Mutating an antibody Fv against an archaeal Lrp/AsnC domain

The starting design is an antibody Fv that lies across helices, loops and a strand of its target, an Lrp/AsnC ligand binding domain-containing protein from a Nitrososphaerales archaeon. All structures and binding effects described here are computed, not measured.

Target sequence: MNQIRAVILTGLALGLEERIIRQIKKFEGVKDGFMVYGEYDGVFMVEAQDQENLNSLISRIRRTDGITRTITLIAL

Starting design: VH: EVQLQQSGPVLVKPGASVKISCKASGYSLTLVIIHWVRQSNGKSLEWIGRIVLEDGEASYKHNFKDKASLTVDKSSSTAYMELHSLTSEDSAVYYCARGNFEYWGQGTTLTVSS VL: QAVVTQESALTTSPGETVTLTCRSSTGALTASDKVNWVQEKPDHLFTGLIAGITEREPGVPARFSGSLIGDKAALTITGAQTEDEAIYFCALETPSYTVFGGGTKLTVL

Folding the sequences together gives this model.
């Protein structure tokens, strides 16, 4: 089966990073997530069945309270 | 289906404090951020701060950190904003709003008059 | 701190397409940014239209769309209706605060 793997970089509301990561890690398709230092605050490793499934997951992450930015990096 | 119900209008004298409530219902997310925003005469909106409904973690815009105090009552899903040392410049309509501003309370009119 | 700038007023007619813009003083807005669009109708009726540049909230008519035009966030109403007469705010999320634009009053004549 050809799954799409992606890394989603996120900006996280200051002081809420662990709460946000904990919530998003419960989403189906999110395989791991953790805080990072740098221009972004959190990273999520995701797998999706196809592009439509990936877009739906990205949308759900973007709508999560406290997410302030997102960039998706799709694995080749 | 998400609803934010605010307390009614308030008329107070300068120097007083007031506490405005915002009861949240109809949500399904475990992390719920409630924002507080005011709209003064004219059309401008000012963000005051935000609070996590479940545990009361709050942050404030710098110019409001001594003016506003945010709290929650988790058992009733109610956020509160207390405004201190009121002056006529604080007269405005105050709103609570859900984390992406998709849902708003009906507003609470505060009038500070001598 | 960021300053978010919007047109103060725009006039359109029923059936026309109109675009409102939202600019940040701190730099170009990009697809990664979270810019929300909110409508204020009379009697303090606020509702969210767009979350995160492009995502229409449930129940919002399809004539409303969000996009990135150059370095600005944009709200486009395709086929404006008289009921769309309102004030429209954009809100830029940052990790530390939210910034609202000054609002655009849309008149539909």
């Amino acid at each position: 089966m050809n799954q799409i793997r992606a890394v989603i970089l996120t900006g996280l509301a200051l002081g809420l990073e662990e709460r946000i990561i904990r919530q998003i890690k419960k989403f189906e398709g999110v395989k791991d997530g953790f805080m990072v230092y740098g221009e972004y605050d959190g990273v999520f490793m995701v797998e999706a069945q196809d592009q439509e499934n990936l877009n739906s997951l990205i949308s759900r992450i973007r709508r999560t309270d406290g997410i302030t930015r997102t960039i998706t990096l799709i694995a080749l | 289906e998400v609803q934010l119900q605010q307390s009614g209008p308030v008329l107070v004298k300068p120097g007083a404090s007031v506490k405005i409530s915002c009861k949240a219902s109809g949500y399904s997310l475990t992390l719920v951020i409630i924002h507080w925003v005011r709209q003064s005469n004219g059309k401008s909106l000012e963000w005051i701060g935000r609070i996590v409904l479940e545990d009361g973690e709050a942050s404030y815009k710098h110019n409001f950190k001594d003016k506003a105090s945010l709290t929650v009552d988790k058992s009733s899903s109610t956020a509160y904003m207390e405004l201190h040392s009121l002056t006529s410049e604080d007269s405005a309509v105050y709103y609570c709003a859900r984390g992406n501003f998709e849902y708003w309370g009906q507003g609470t009119t505060l009038t500070v008059s001598s | 701190q960021a300053v978010v700038t919007q047109e103060s007023a725009l006039t359109t007619s029923p059936g026309e397409t109109v675009t409102l813009t939202c600019r940040s003083s701190t730099g170009a807005l990009t697809a990664s940014d979270k810019v929300n669009w909110v409508q204020e109708k009379p009697d303090h009726l606020f509702t969210g239209l767009i979350a995160g540049i492009t995502e229409r909230e449930p129940g919002v008519p399809a004539r409303f769309s969000g996009s990135l035009i150059g370095d600005k966030a944009a709200l486009t109403i395709t086929g404006a209706q008289t009921e769309d007469e309102a004030i429209y705010f954009c809100a830029l999320e940052t990790p530390s605060y939210t910034v609202f634009g000054g609002g655009t009053k849309l008149t539909v004549l």

Numbering is sequential along each chain. Antibody residues are labelled heavy or light, and unlabelled residues belong to the target.

The heavy chain covers L16, R19, I20 and Q23, and forms salt bridges with R19 and D65. The light chain meets S59, R62 and R63, and pairs backbone to backbone with L14, T68 and T70. Each variant is built from and compared with the reference, the best design so far.

1. Heavy G99H is combined with light K34Y, E93Q and P95R. In the reference, heavy G99 grazes D65, light K34 hydrogen-bonds to the backbones of R62, I67 and T68, light E93 rests against T68, and light P95 pairs with L14. The variant ranks far worse. It has no reliable pose, so contacts cannot explain why.

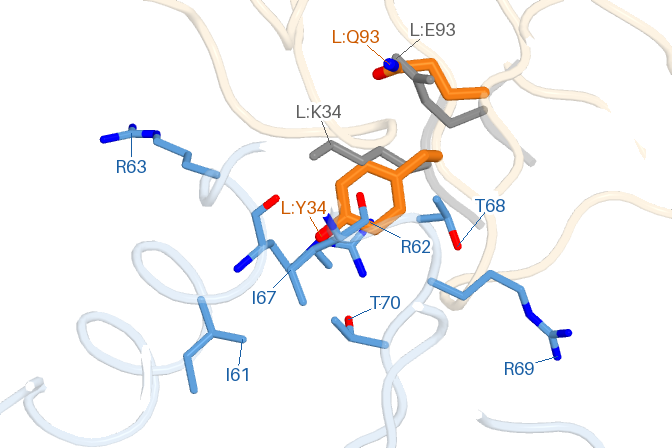
Light K34Y and E93Q are overlaid on the reference pose near R62, I67 and T68, with old side chains gray, new ones orange and target residues blue. Each close-up shows one of several predicted models, with close polar atoms joined by dashes; the description keeps to bonds found in a majority of the models.

2. Heavy L29V shortens a CDR-H1 residue that has no steady target contact. This variant ranks better and becomes the reference. The valine only brushes Q23, but heavy L31 trades its hydrogen bond to Q23 for packing, and heavy V52 gains contact with R19. The benefit may come indirectly, from how the loop settles.

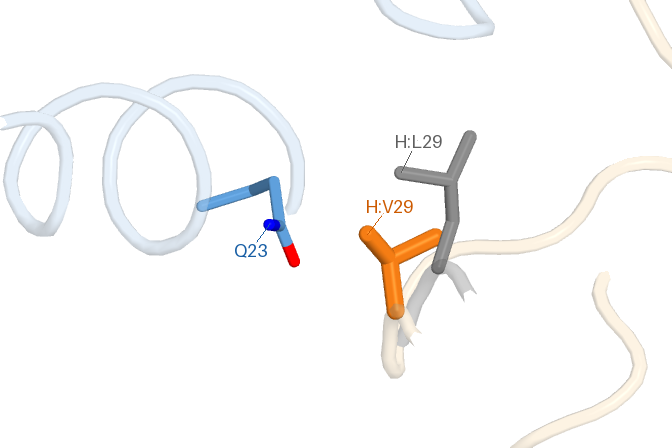
Heavy L29V is shown beside Q23.

3. Heavy S28D adds a negative charge at another position without a lasting contact. The ranking is essentially unchanged, and the reference stays. The aspartate does not engage the target either, which probably explains the tolerance.

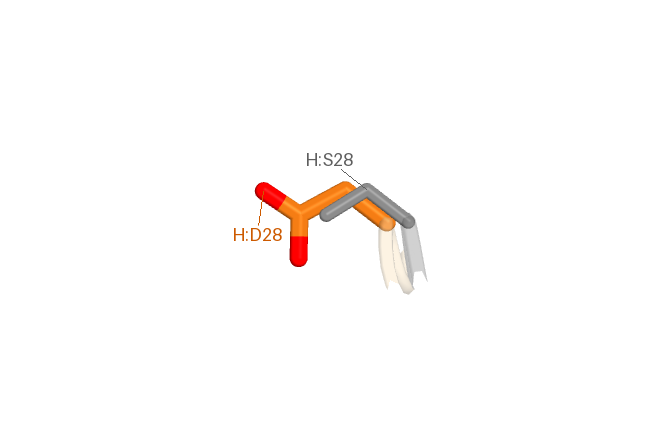
Heavy S28D is shown with no target residue close enough to draw.

4. Heavy I33Y and R50L accompany light D33Q and T94L. Originally, heavy I33 lies against L16 and D65, heavy R50 bonds to the L14 backbone, the light D33 backbone bonds to R62, and light T94 skims T68. The result is a much poorer predicted binder. The tyrosine adds G66, heavy L50 meets L16 and the glutamine reaches R69. However, heavy T30 loses its bond to Q23, heavy L31 leaves I20, and heavy R98 loses its bridge to D65. These losses may outweigh the new packing.

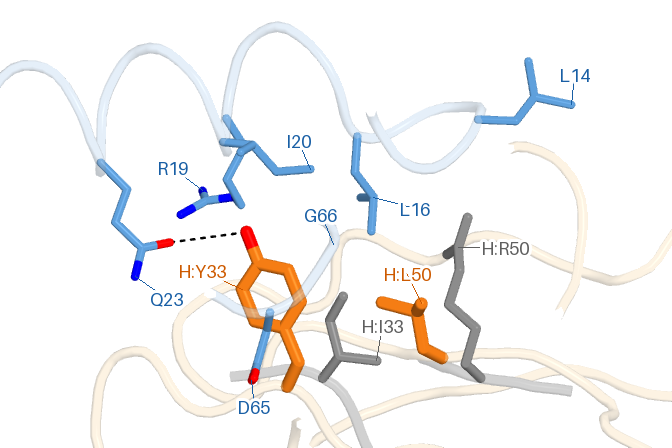
Heavy I33Y and R50L are shown with L14, L16, D65 and G66.

5. Light E93G removes a CDR-L3 side chain that rests against T68. The variant ranks far lower. The glycine scarcely reaches L14, the pose shifts, and heavy V52 and E57 both come away from L16. The glutamate probably helps hold the whole Fv in position.

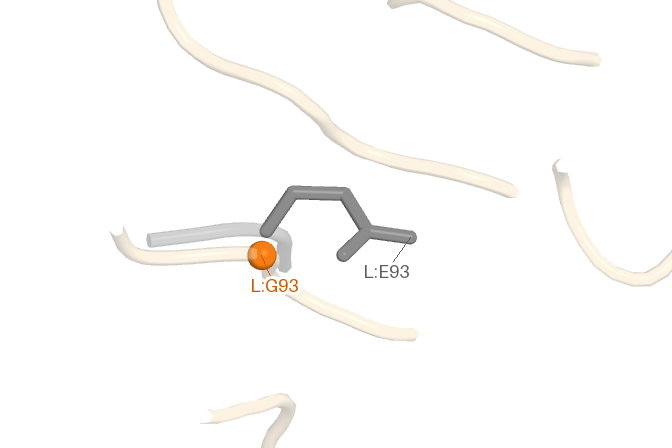
Light E93G is shown with the reference overlaid on the new pose and no target residue within drawing range.

6. Heavy E57D and F101L join light E55D and P95E. Heavy E57 contacts L16 and bridges to R19, while heavy F101 has no steady partner. Light E55 engages S59 and R63, and light P95 pairs with L14. The variant ranks about level and is not kept. Heavy D57 preserves its contacts, and light D55 bridges to R62 instead. Light E95 gains packing, a bond to T68 and a bridge to R69, but approaches the negative D41. Gains and costs may cancel.

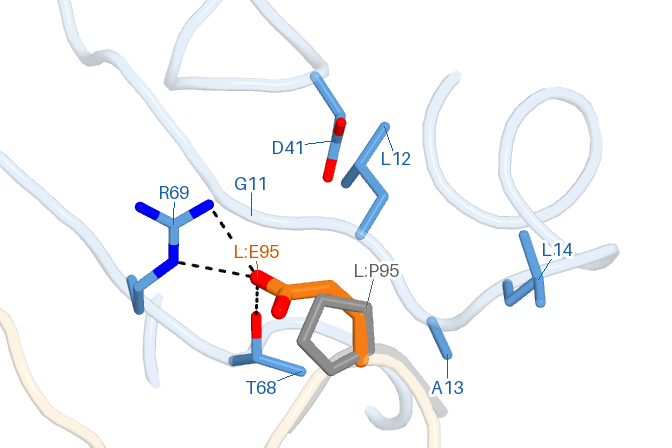
Light P95E is shown among L12, L14, D41, T68 and R69.

7. Heavy R50L, R98I and G99E come with light T94L. Heavy R50 bonds to L14 and heavy R98 bridges to D65, while heavy G99 and light T94 graze D65 and T68 respectively. This combination ranks much worse. Heavy L50 meets L16, and heavy H35 and N100 gain bonds to D65, but the salt bridge is gone. Removing a positive charge and adding a negative one beside D65 is a plausible cost.

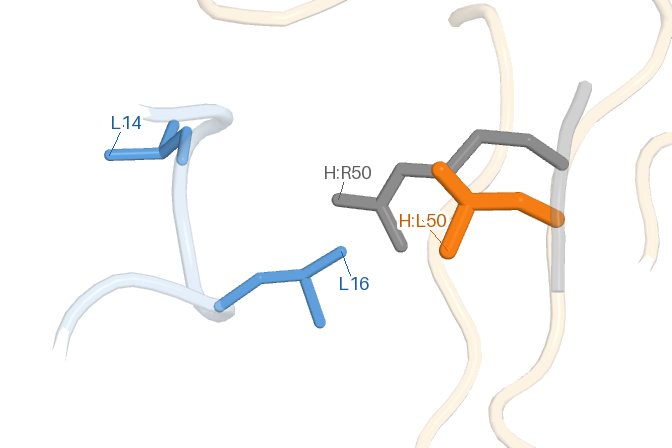
Heavy R50L is shown beside L14 and L16.

8. Aromatic rings enter through heavy I33Y, R50F and V52Y and light G52Y. The original heavy residues together contact L14, L16, R19 and D65, and the light G52 backbone bonds to R62. Predicted binding is far poorer. Crowding is possible, but no dependable pose emerges to show it.

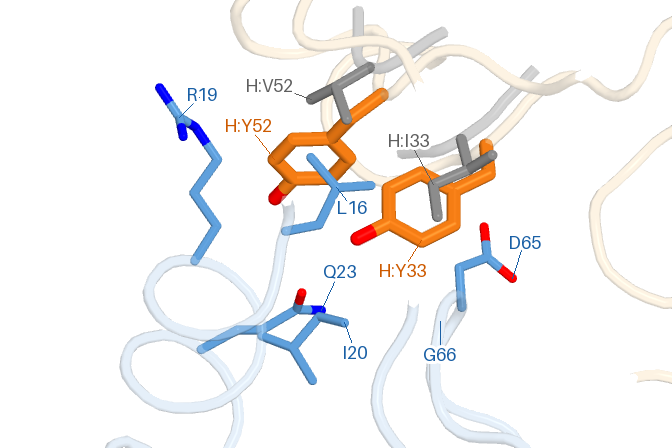
Heavy I33Y and V52Y are shown with L16, R19 and D65.

9. Heavy L31Y and V32F are paired with light S32D and G52H. Heavy L31 covers R19, I20 and Q23, and heavy V32 brushes D65. Light S32 meets T70 and I71, and light G52 bonds to R62. The variant ranks lower. The aspartate adds a hydrogen bond to Y40, and the histidine engages R62 further. The tyrosine bonds to the D65 backbone but gives up R19 and I20, so new polar contacts may not repay lost helix packing.

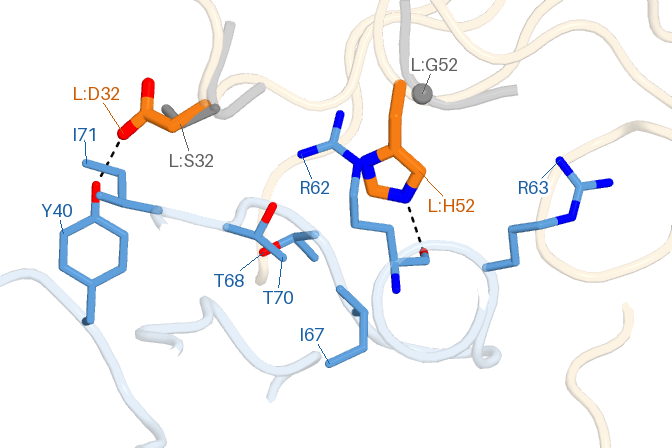
Light S32D and G52H are shown with Y40, R62, T70 and I71.

10. Heavy R98P is combined with light A31G, S32P and S96Y. Heavy R98 bridges to D65, the light A31 and S32 backbones bond to R62 and T70 respectively, and light S96 skims L14. The design ranks far below the reference. Its pose is uncertain, leaving loop distortion by the prolines as only a conjecture.

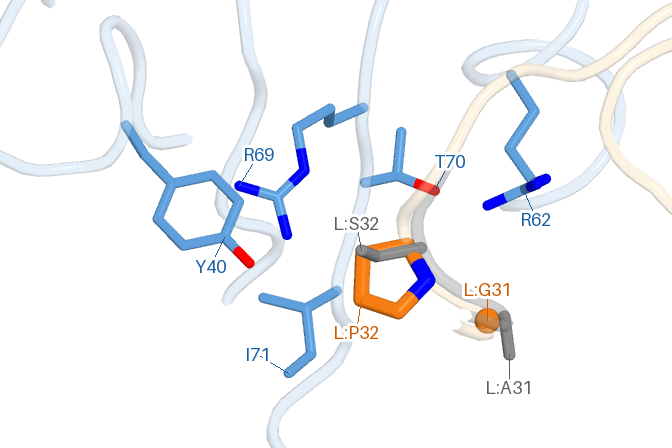
Light S32P and A31G are shown near R62, T70 and I71.

11. Heavy I33W, D55E and N100Y accompany light K34L. Heavy I33 contacts L16 and D65, heavy D55 bridges to R19, heavy N100 bonds to the R63 backbone, and light K34 holds the backbones of R62, I67 and T68. This is a far poorer predicted binder, with no trustworthy pose. Leucine cannot supply lysine's side-chain hydrogen bonds, although the other mutations may matter as much.

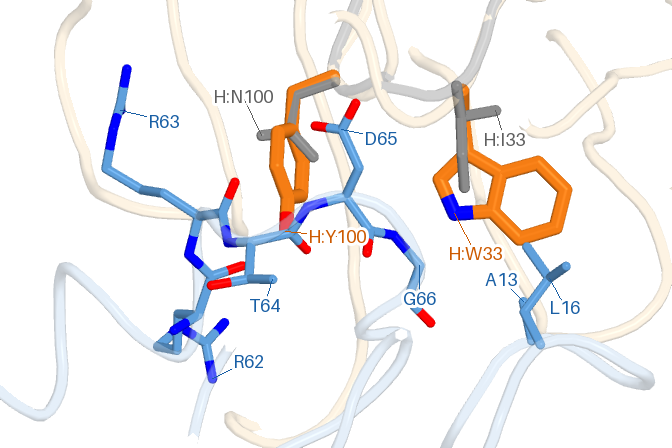
Heavy I33W and N100Y are overlaid on the reference pose near L16, R63 and D65.

12. Heavy S28D, T30D and E57V join light A31L. Heavy S28 has no steady partner, heavy T30 bonds to Q23, heavy E57 contacts L16 and bridges to R19, and the light A31 backbone bonds to R62. The variant ranks higher and becomes the reference. Heavy D30 bridges to K26 while its backbone bonds to Q23. Heavy V57 gives up the salt bridge but still lies against L16 and R19, and light L31 keeps the backbone bond. The new charge pair and a nonpolar neighbour for L16 may both help, though neither is isolated.

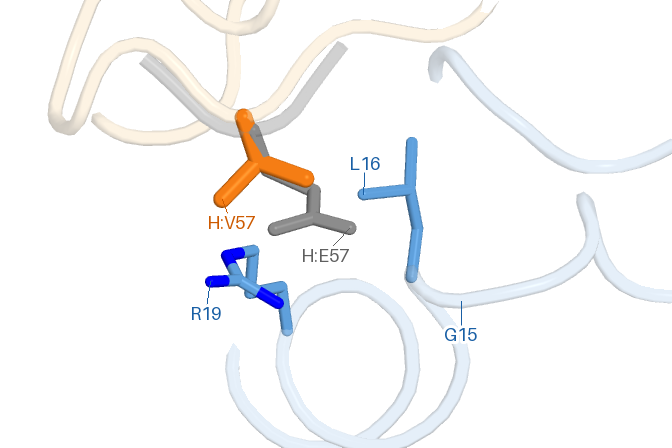
Heavy E57V is shown with G15, L16 and R19.

13. Heavy V57E and G99H come with light K34N and P95E. Heavy V57 covers L16 and R19, heavy G99 grazes D65, light K34 bonds to the backbones of R62, T64, I67 and T68, and light P95 pairs with L14. The result ranks much lower. Heavy E57 bridges to R19 and the histidine gains packing, but the asparagine merely rests against T68, and light E95 loses the L14 bond. The missing hydrogen bonds are a likely cause.

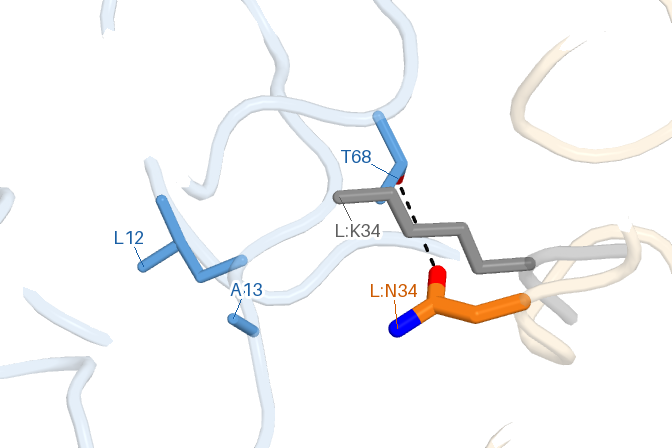
Light K34N is shown near L12, A13 and T68, with the reference overlaid on the new pose.

14. Heavy D28N, V29L and D30T are combined with light L31A. Heavy D28 has no steady contact, heavy V29 brushes Q23, heavy D30 engages Q23 and K26, and the light L31 backbone bonds to R62. The variant ranks worse. The R62 bond survives, but the K26 bridge disappears and heavy L31 stops packing against Q23. A looser fit of CDR-H1 on this helix may explain the decline, which occurs with heavy V57 still present.

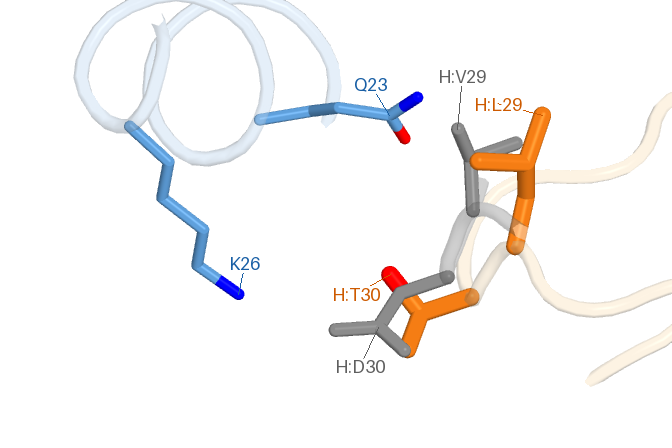
Heavy D30T and V29L are shown beside Q23 and K26.

15. Heavy V52G and G99I accompany light S32L and G52S. Heavy V52 rests against L16, heavy G99 grazes D65, and the light S32 and G52 backbones bond to T70 and R62 respectively. The variant is a much poorer predicted binder. It cannot be placed reliably on the target, so the cause remains unresolved.

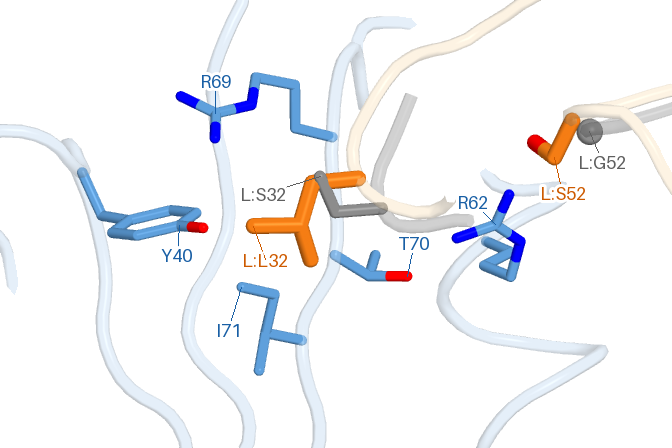
Light S32L and G52S are overlaid on the reference pose near Y40, R62 and T70.

The best design is variant 12, which carries heavy S28D, L29V, T30D and E57V and light A31L. It ranks better than the start, and its interface is predicted with confidence.

Final design: VH: EVQLQQSGPVLVKPGASVKISCKASGYDVDLVIIHWVRQSNGKSLEWIGRIVLEDGVASYKHNFKDKASLTVDKSSSTAYMELHSLTSEDSAVYYCARGNFEYWGQGTTLTVSS VL: QAVVTQESALTTSPGETVTLTCRSSTGALTLSDKVNWVQEKPDHLFTGLIAGITEREPGVPARFSGSLIGDKAALTITGAQTEDEAIYFCALETPSYTVFGGGTKLTVL

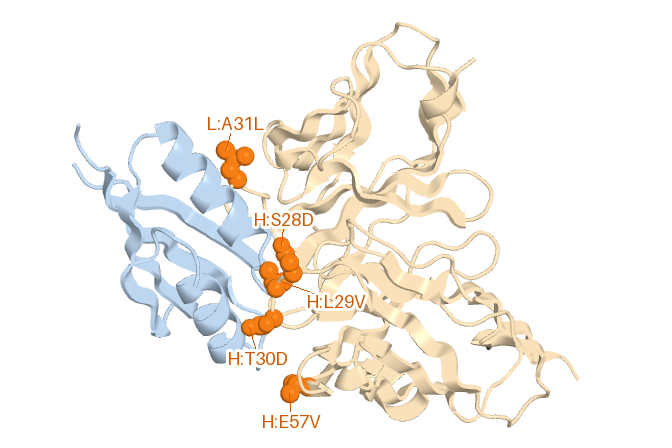
The final complex is shown with the target pale blue, the antibody pale orange and side chains that differ from the start as orange spheres.

Against this target, the predictions favor aliphatic side chains at heavy 31, 33, 52 and 57, covering the patch around L16 and I20, with valine at heavy 29 nearby. Complementary charges surround that patch and extend beyond it: heavy D30 meets K26, heavy D55 meets R19, heavy R98 meets D65, and light-chain acids meet R63 and R69. The favored designs also keep light K34 to donate hydrogen bonds to the target backbone, light E93 against T68, and the backbone pairings at light 32 and 95.

The clearest change to avoid is glycine at light 93. The predictions also disfavor variants with aromatics at heavy 31 or 33, or with replacements of heavy R50, R98 or G99 or light K34 or G52, though these mutations appear only in combinations. Extra contacts tend not to improve predicted binding when established ones are lost.